Side-chain edits in a minibinder against FAD synthase

Target, FAD synthase: MPSKKKVVLTFGTFDILHPGHISYLRQARALGSRLVVGIATDKNAEKERGRKPLFSQEQRREIVASLSFVDEAIVGFEDDKIKMVERVKPGIVALGYDQKPSDKELAAEFERRGIKAKIVRLAPYSPEEYKSSRIREKIAGAK

Starting binder: MKKKFNPGSPESREYVKAIIKLTAKYDKGEIDAEEFFEEHYKIIDSLKDPDLKKMALDLLEKGKQ

Here is the predicted structure of the unmutated complex.
Amino acid sequence: MPSKKKVVLTFGTFDILHPGHISYLRQARALGSRLVVGIATDKNAEKERGRKPLFSQEQRREIVASLSFVDEAIVGFEDDKIKMVERVKPGIVALGYDQKPSDKELAAEFERRGIKAKIVRLAPYSPEEYKSSRIREKIAGAK
Amino acid sequence: MKKKFNPGSPESREYVKAIIKLTAKYDKGEIDAEEFFEEHYKIIDSLKDPDLKKMALDLLEKGKQ
């Protein structure tokens, strides 16, 4: 069982921060006592989005690091996301609900490298109102 | 103040929806970065919750430094 004293590592681009990102990061922080955030490089973010982020990787790192509940923000590695896990040695790796890679892929890689971290999936936004509202937003739209 | 800011509030949800749509326009090349920030400031200016408005401005301004 992970303890509240464990280091939590999470990942994201965090280009234009908004309440959804704050909710995500607070969920991650609640899993342990220290939150480290891996910031996607500009190159990897551009590959994912098709266009460069509005803020540079260093700007995004600085903004995320400035949040009172984030203990550290580090620009990640272009070639191997698992390098960040090996460097940080977290007790918990927290990921978004549909964030790649899958739990199966991560667990296999963790086993191969001798990594003991637990994998936790976070809700895409506050599960109370936000999750229901997000689904309604996609279906109904604000007519 | 933490207890006043509710990231799941209706206005917070609408703000997030608006920013997601605006970012998608930027990603598709329909607007450039200058247009994105101009529209983003207009959206923030229209917010009524002062805690949400302050948070949105603070986050956006930190990124532009």

All structures and outcomes here are computed predictions, not measurements.

1. The first mutant puts threonine in place of Lys17 and tryptophan in place of Leu59. In the starting binder, our initial reference, Lys17 on helix 1 has no steady target contact, while Leu59 on helix 3 rests against target Leu17. Predicted affinity sinks far below the reference. No reliable bound arrangement emerges. Tryptophan may be too bulky for the leucine's site, though the two edits cannot be separated. Neither is kept.

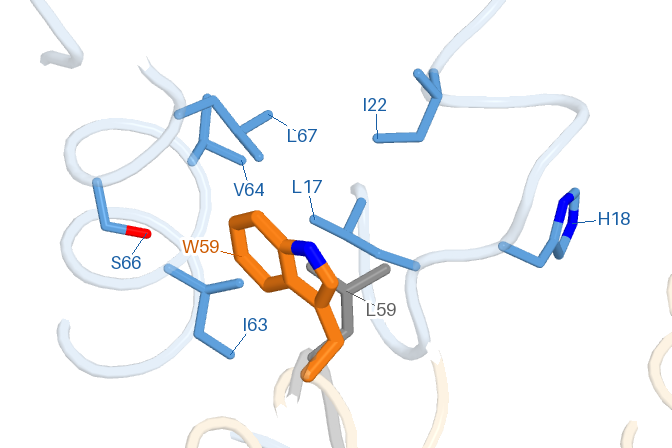
Tryptophan in place of Leu59, overlaid on the reference pose near target Leu17, Ile22 and Ile63, with the old side chain gray, the new one orange and target residues blue. The close-ups each come from a single predicted structure, whose polar contacts are dashed; a bond that most other predictions lack is treated as absent in the text.

2. Helix 1 takes isoleucine in place of Thr23 and leucine in place of Asp27. Thr23 grazes target Arg49, and Asp27 forms a salt bridge with it. The pair likely disfavors complex formation and is dropped. The binder cannot be placed with confidence, but losing the negative charge opposite the arginine is a plausible cause.

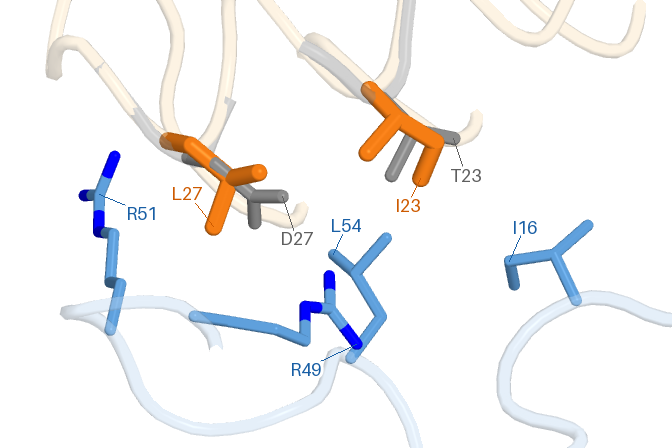
Isoleucine in place of Thr23 and leucine in place of Asp27, overlaid on the reference pose near target Arg49 and Arg51.

3. Next comes alanine in place of Val16, a helix 1 residue lying against target His18, Pro19 and Tyr125. The swap is expected to make a much stronger binder, and this mutant becomes the reference. Alanine keeps the same partners, but the binder shifts: its Phe5 reaches target Ile22, and its Ile19 meets target Ile16 and His18. Trimming the branched valine probably lets the neighboring side chains settle closer.

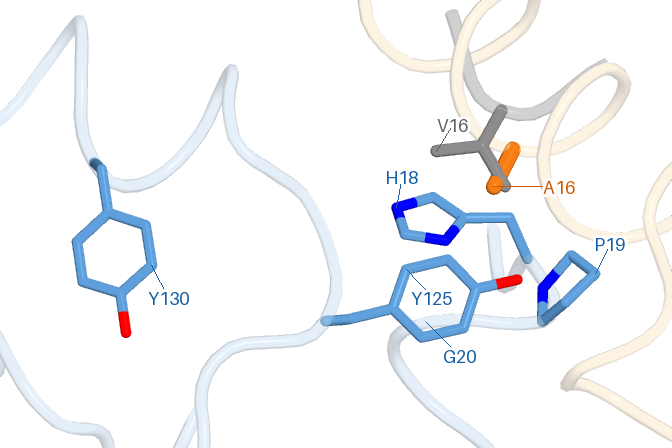
Alanine in place of Val16, beside target His18, Pro19 and Tyr125.

4. This mutant has glutamate in place of Tyr26 on helix 1. The tyrosine lies against target Arg51 and Leu54, hydrogen-bonds to the backbone of target Lys52, and bonds to Arg51 through its own backbone. Modelled recognition of the target is far poorer, so tyrosine stays. No dependable pose results. Glutamate might seem suited to these basic neighbors, but its charge apparently cannot replace the ring's packing and reach.

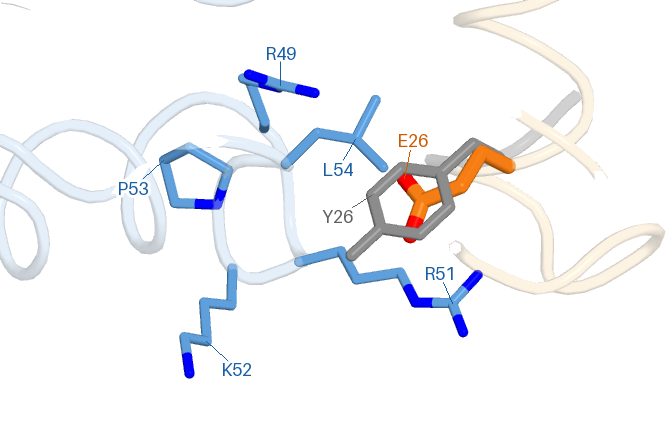
Glutamate in place of Tyr26, overlaid on the reference pose near target Arg51, Lys52 and Leu54.

5. Histidine goes in place of Arg13, which reaches from helix 1 to touch target Tyr125 and hydrogen-bond to its backbone. Predicted affinity holds about steady, and the reference is unchanged. Histidine lacks that bond but touches target Tyr125, Ser126 and Pro127, while binder Pro7 loses contact with target Ser23. The gains and losses may roughly cancel.

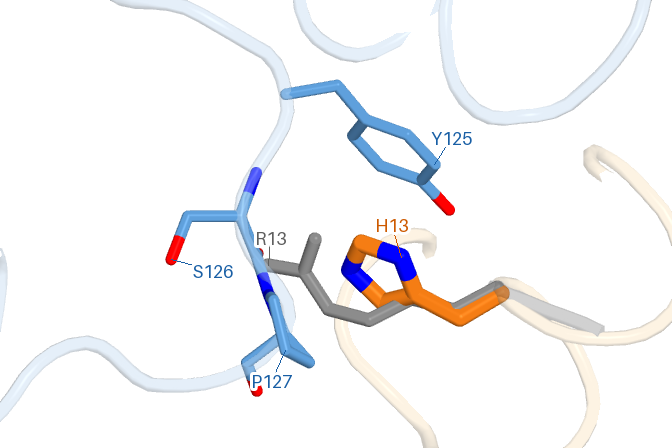
Histidine in place of Arg13, beside target Tyr125, Ser126 and Pro127.

6. Two loop edits come together: phenylalanine in place of Lys3, which has no steady partner, and asparagine in place of Gly29, which brushes target Arg51. This binder is predicted to bind more strongly and becomes the reference, retaining Ala16. Phe3 nestles against target Ile22 and Leu67 and bonds through its backbone to target Arg26, while Asn29 touches and hydrogen-bonds to Arg51. Binder Met1 also pairs backbones with target Ser66 and Ser68, although binder Pro7 and Lys62 lose some packing. Either added hydrophobic contact or a better grip on the arginine could explain the gain.

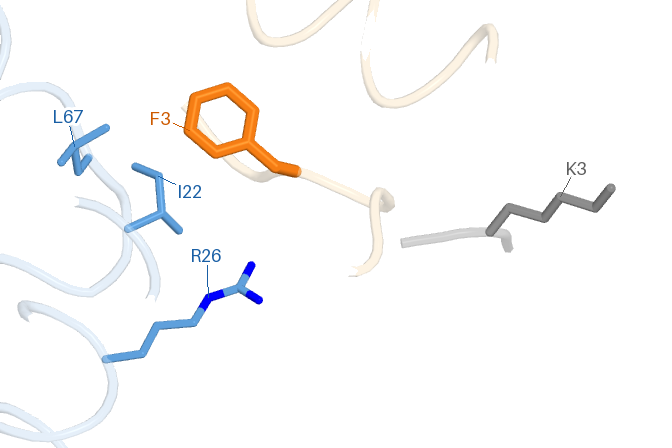
Phenylalanine in place of Lys3 near target Ile22, Arg26 and Leu67, with the earlier binder overlaid on the new pose.

7. Helix 3 now receives tyrosine in place of Leu59, the neighbor of target Leu17. The mutant's computed affinity falls far below the reference, and leucine is retained. The binder sits differently, with Tyr59 against target Ile16, Arg51, Pro53 and Leu54 and bonded to the backbone of target Lys52. As with the earlier tryptophan, a large ring probably fits the original site badly. More contacts at one residue need not mean a better complex.

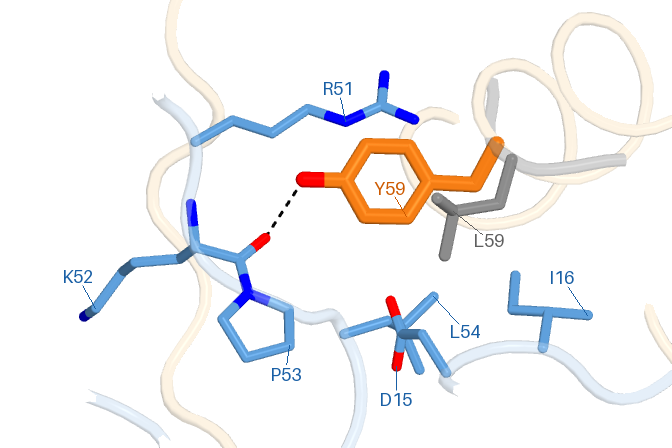
Tyrosine in place of Leu59 near target Ile16, Arg51 and Leu54, with the reference overlaid on the mutant's pose.

8. The same helix takes tryptophan in place of Leu52 and histidine in place of Leu60. These leucines only skim target Pro19 and Phe55, respectively. The edits are predicted to strongly disfavor complex formation and are discarded. Trp52 meets target His18 and Pro19, while His60 finds no steady partner. Despite some new packing elsewhere, binder Phe3, Met55 and Gly63 lose their respective contacts with target Ile22, Pro19 and Gln59. The tryptophan may crowd the interface, or the histidine may unsettle a nonpolar position.

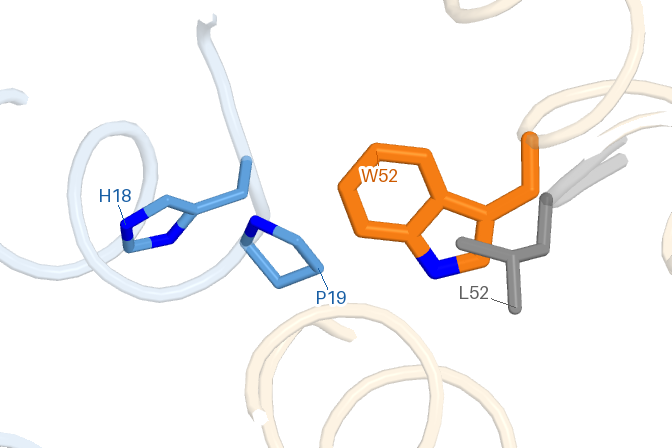
Tryptophan in place of Leu52, beside target His18 and Pro19.

9. Here the edits are histidine in place of Lys2, a loop residue grazing target Ser68, and tyrosine in place of Phe36, which presses on target Ile16 and Leu54 from helix 2. They are expected to leave an about equally good binder, so the reference stands. Both new residues keep the old contacts, though binder Ile19 loses target Ile16. Preserving the ring at position 36 probably preserves its role.

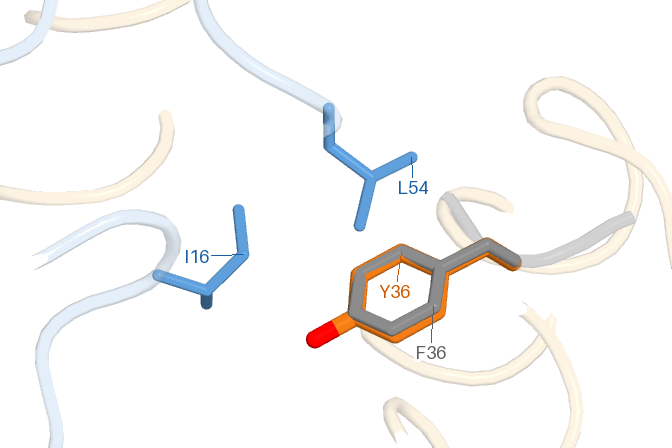
Tyrosine in place of Phe36, beside target Ile16 and Leu54.

10. Alanine goes in place of both Asp27 and Leu60. Asp27 lies against target Arg49 in a salt bridge, and Leu60 lightly touches target Phe55. Predicted recognition is far poorer, and neither edit is kept. There is no trustworthy pose to inspect. The missing salt bridge is a suspect, as in mutant 2, but Leu60 also changes in mutant 8 and may support the binder's own fold.

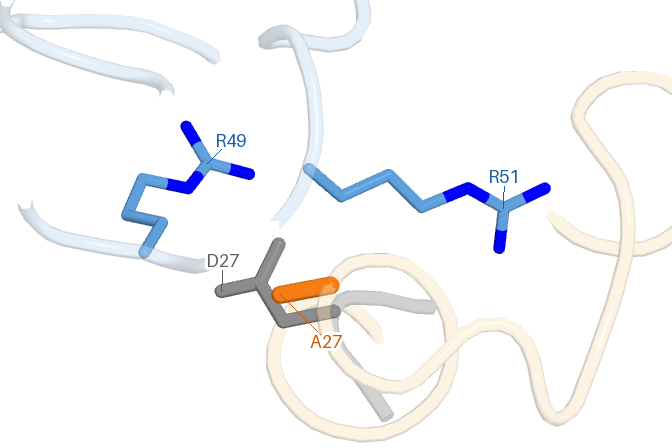
Alanine in place of Asp27, overlaid on the reference pose near target Arg49 and Arg51.

11. The binder's N-terminus takes tyrosine in place of Met1, whose backbone hydrogen-bonds to target Ser66 and Ser68. Under this edit, modelled affinity goes down, so methionine stays. Tyrosine retains those bonds and adds packing against Ser66, so the contacts do not explain the decline.

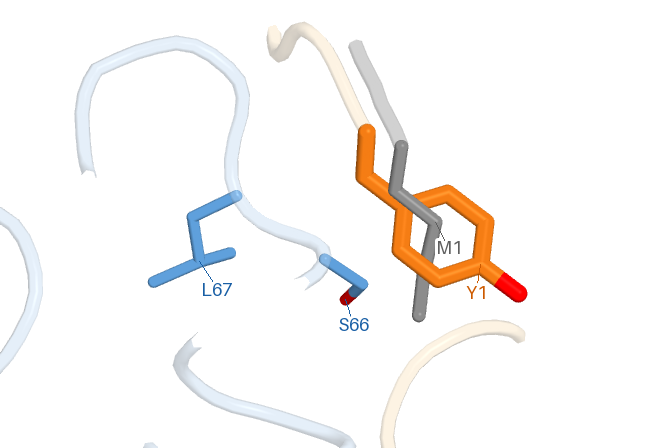
Tyrosine in place of Met1, beside target Ser66 and Leu67.

12. This mutant carries tyrosine in place of Ile31, a loop residue whose backbone hydrogen-bonds to target Arg51. It is predicted to bind about as strongly as before and is not adopted. The bond persists, presumably because a main-chain interaction depends little on which of these side chains is attached.

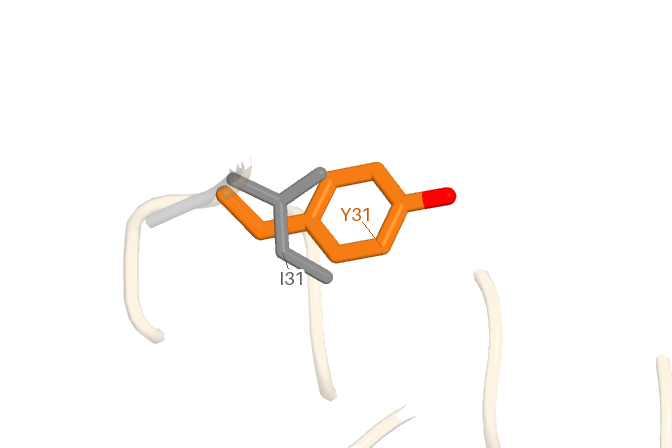
Tyrosine in place of Ile31, with no target residue near enough to be drawn.

13. Tryptophan goes in place of both Phe5 and Lys62. Phe5, in the N-terminal loop, covers target Pro19 and Ile22, while Lys62 on helix 3 leans on target Ile63. Predicted affinity slips below the reference, and both edits are dropped. Trp5 keeps the same partners and Trp62 adds target Ser66, but binder Phe37 loses target Ile16. Extra bulk at either site may disturb the seating of helix 2.

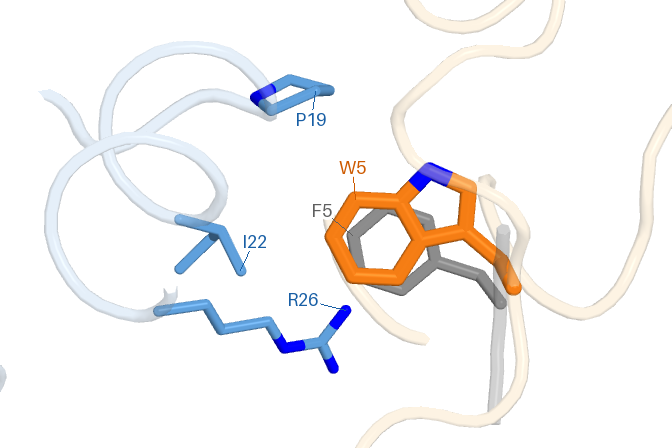
Tryptophan in place of Phe5, beside target Pro19, Ile22 and Arg26.

14. Tyrosine in place of Phe36 now appears alone, at the helix 2 contact with target Ile16 and Leu54. It likely leaves complex formation about unaffected, and phenylalanine is retained. The ring keeps both partners, while binder Ala16 gains target Pro19 and binder Ile19 again loses target Ile16. As in mutant 9, the hydroxyl seems tolerated without adding anything useful.

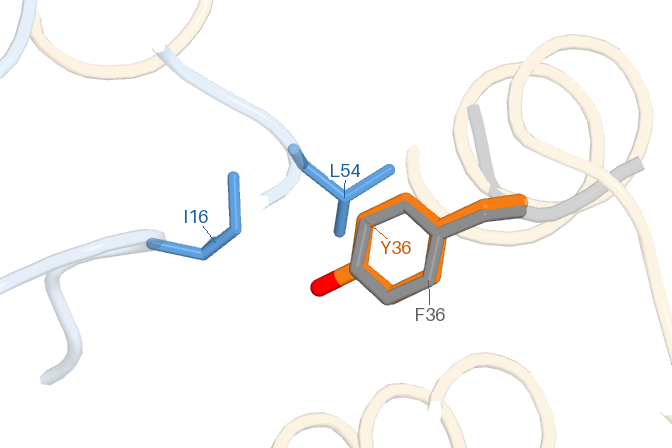
Tyrosine in place of Phe36 as a single edit, with target Ile16 and Leu54.

15. Helix 1 receives glutamine in place of Lys17, which lacks a steady partner, and arginine in place of Ile20, which touches target His18. These swaps are expected to leave a much weaker binder and are rejected. The binder docks differently, with Arg20 forming a salt bridge to target Glu62 and Gln17 unengaged. A long, charged side chain may suit the isoleucine's site poorly, although the edit at 17 could contribute.

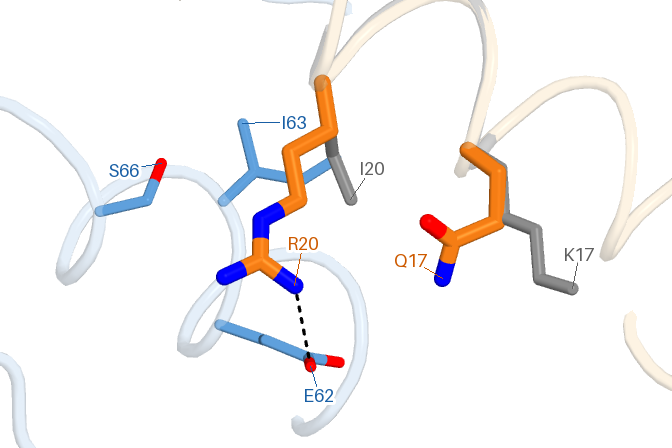
Glutamine in place of Lys17 and arginine in place of Ile20, with target Glu62, Ile63 and Ser66 and the reference overlaid on the mutant's pose.

16. Serine goes in place of Ala16, which sits on helix 1 against target His18 and Tyr125. Computed recognition is essentially intact, and alanine stays. Serine keeps His18 and trades the Tyr125 contact for a hydrogen bond to the backbone of target Gly20. Set beside the original valine, this suggests that small size matters more here than polarity.

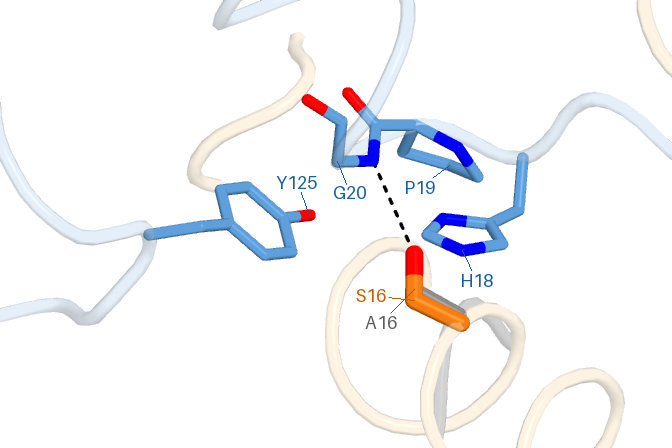
Serine in place of Ala16, beside target His18, Gly20 and Tyr125.

17. The edit here is glutamate in place of Asp32, a loop residue that just reaches target Arg51. Predicted affinity holds roughly level, leaving the reference unchanged. The longer side chain does form a salt bridge with Arg51. The cost of shedding water and restraining a flexible chain may offset that attraction.

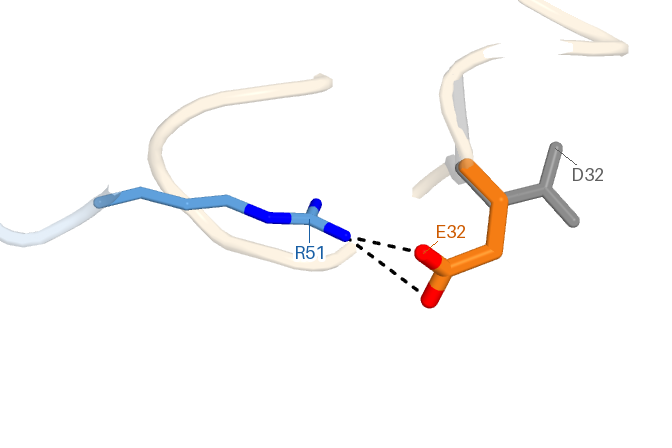
Glutamate in place of Asp32, beside target Arg51.

18. This mutant has phenylalanine in place of Ser12 and alanine in place of Gly63. Ser12 on helix 1 touches target Pro19, and Gly63 on helix 3 bonds through its backbone to target Gln59. The binder is predicted to bind far more weakly, so both edits are discarded. In a different pose, Phe12 meets target Phe55, Gln59 and Ile63, while Ala63 meets target His18. One or both original sites probably lack room for a larger residue.

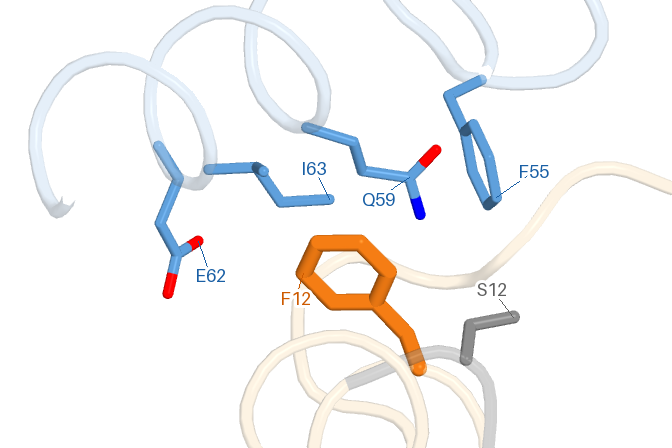
Phenylalanine in place of Ser12 near target Phe55, Gln59 and Ile63, with the reference overlaid on the mutant's pose.

19. The N-terminal loop takes tryptophan in place of Met1 and glutamine in place of Phe3. Met1 pairs backbones with target Ser66 and Ser68, while Phe3 contacts target Ile22 and Leu67 and bonds through its backbone to target Arg26. Predicted affinity falls below the reference, which is retained. Trp1 touches Leu67 and holds Ser68 but loses the Ser66 bond. Gln3 keeps its backbone bond but exchanges Ile22 and Leu67 for packing against target Arg26 and Phe69. Lost hydrophobic contact may matter, though mutant 11 suggests that a ring at position 1 can be costly by itself.

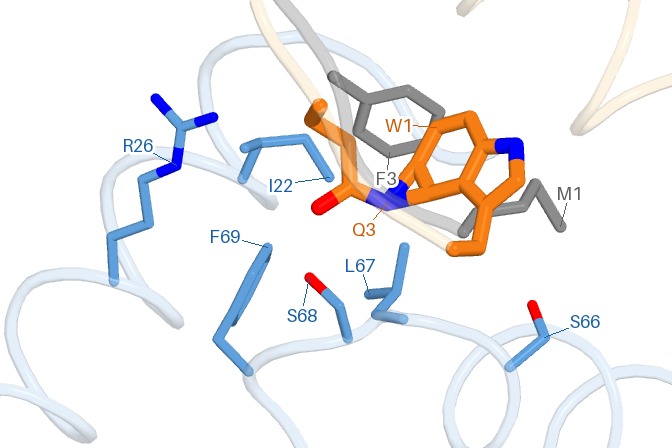
Tryptophan in place of Met1 and glutamine in place of Phe3, near target Ile22, Arg26, Leu67 and Ser68.

The best design overall is mutant 6, predicted to bind far better than the starting binder. It carries phenylalanine in place of Lys3, alanine in place of Val16 and asparagine in place of Gly29, and its interface is modelled with confidence.

Its sequence: MKFKFNPGSPESREYAKAIIKLTAKYDKNEIDAEEFFEEHYKIIDSLKDPDLKKMALDLLEKGKQ

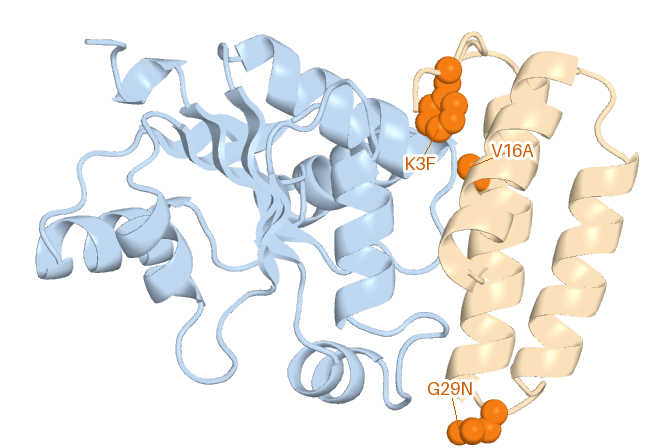
The final complex, with the target pale blue, the binder pale orange and the side chains that differ from the start as orange spheres.

The predictions favor a close fit around target residues Ile16 to Pro19. Binder position 16 does best with a small side chain, alanine or serine, amid packing from Phe5, Tyr15, Ile19, Ile20, Met55 and Leu59. Position 59 prefers leucine to a large ring. Paired edits also suggest keeping positions 12 and 63 small, position 20 nonpolar, and leucines at 52 and 60.

Along the target loop from Arg49 to Phe55, the favored binder offers Tyr26 for packing and hydrogen bonding, phenylalanine or tyrosine at 36 beside Phe37, and probably an acidic residue at 27 facing Arg49. Binder Phe3, against target Ile22 and Leu67, and binder Asn29, against target Arg51, help as a pair, with their separate shares unknown.

The predictions argue against removing the tyrosine at 26, putting a ring at position 1, or adding bulk where the surfaces already meet closely. An extra hydrogen bond or salt bridge does not by itself improve predicted binding, so each new contact should be weighed against what happens to the rest of the interface.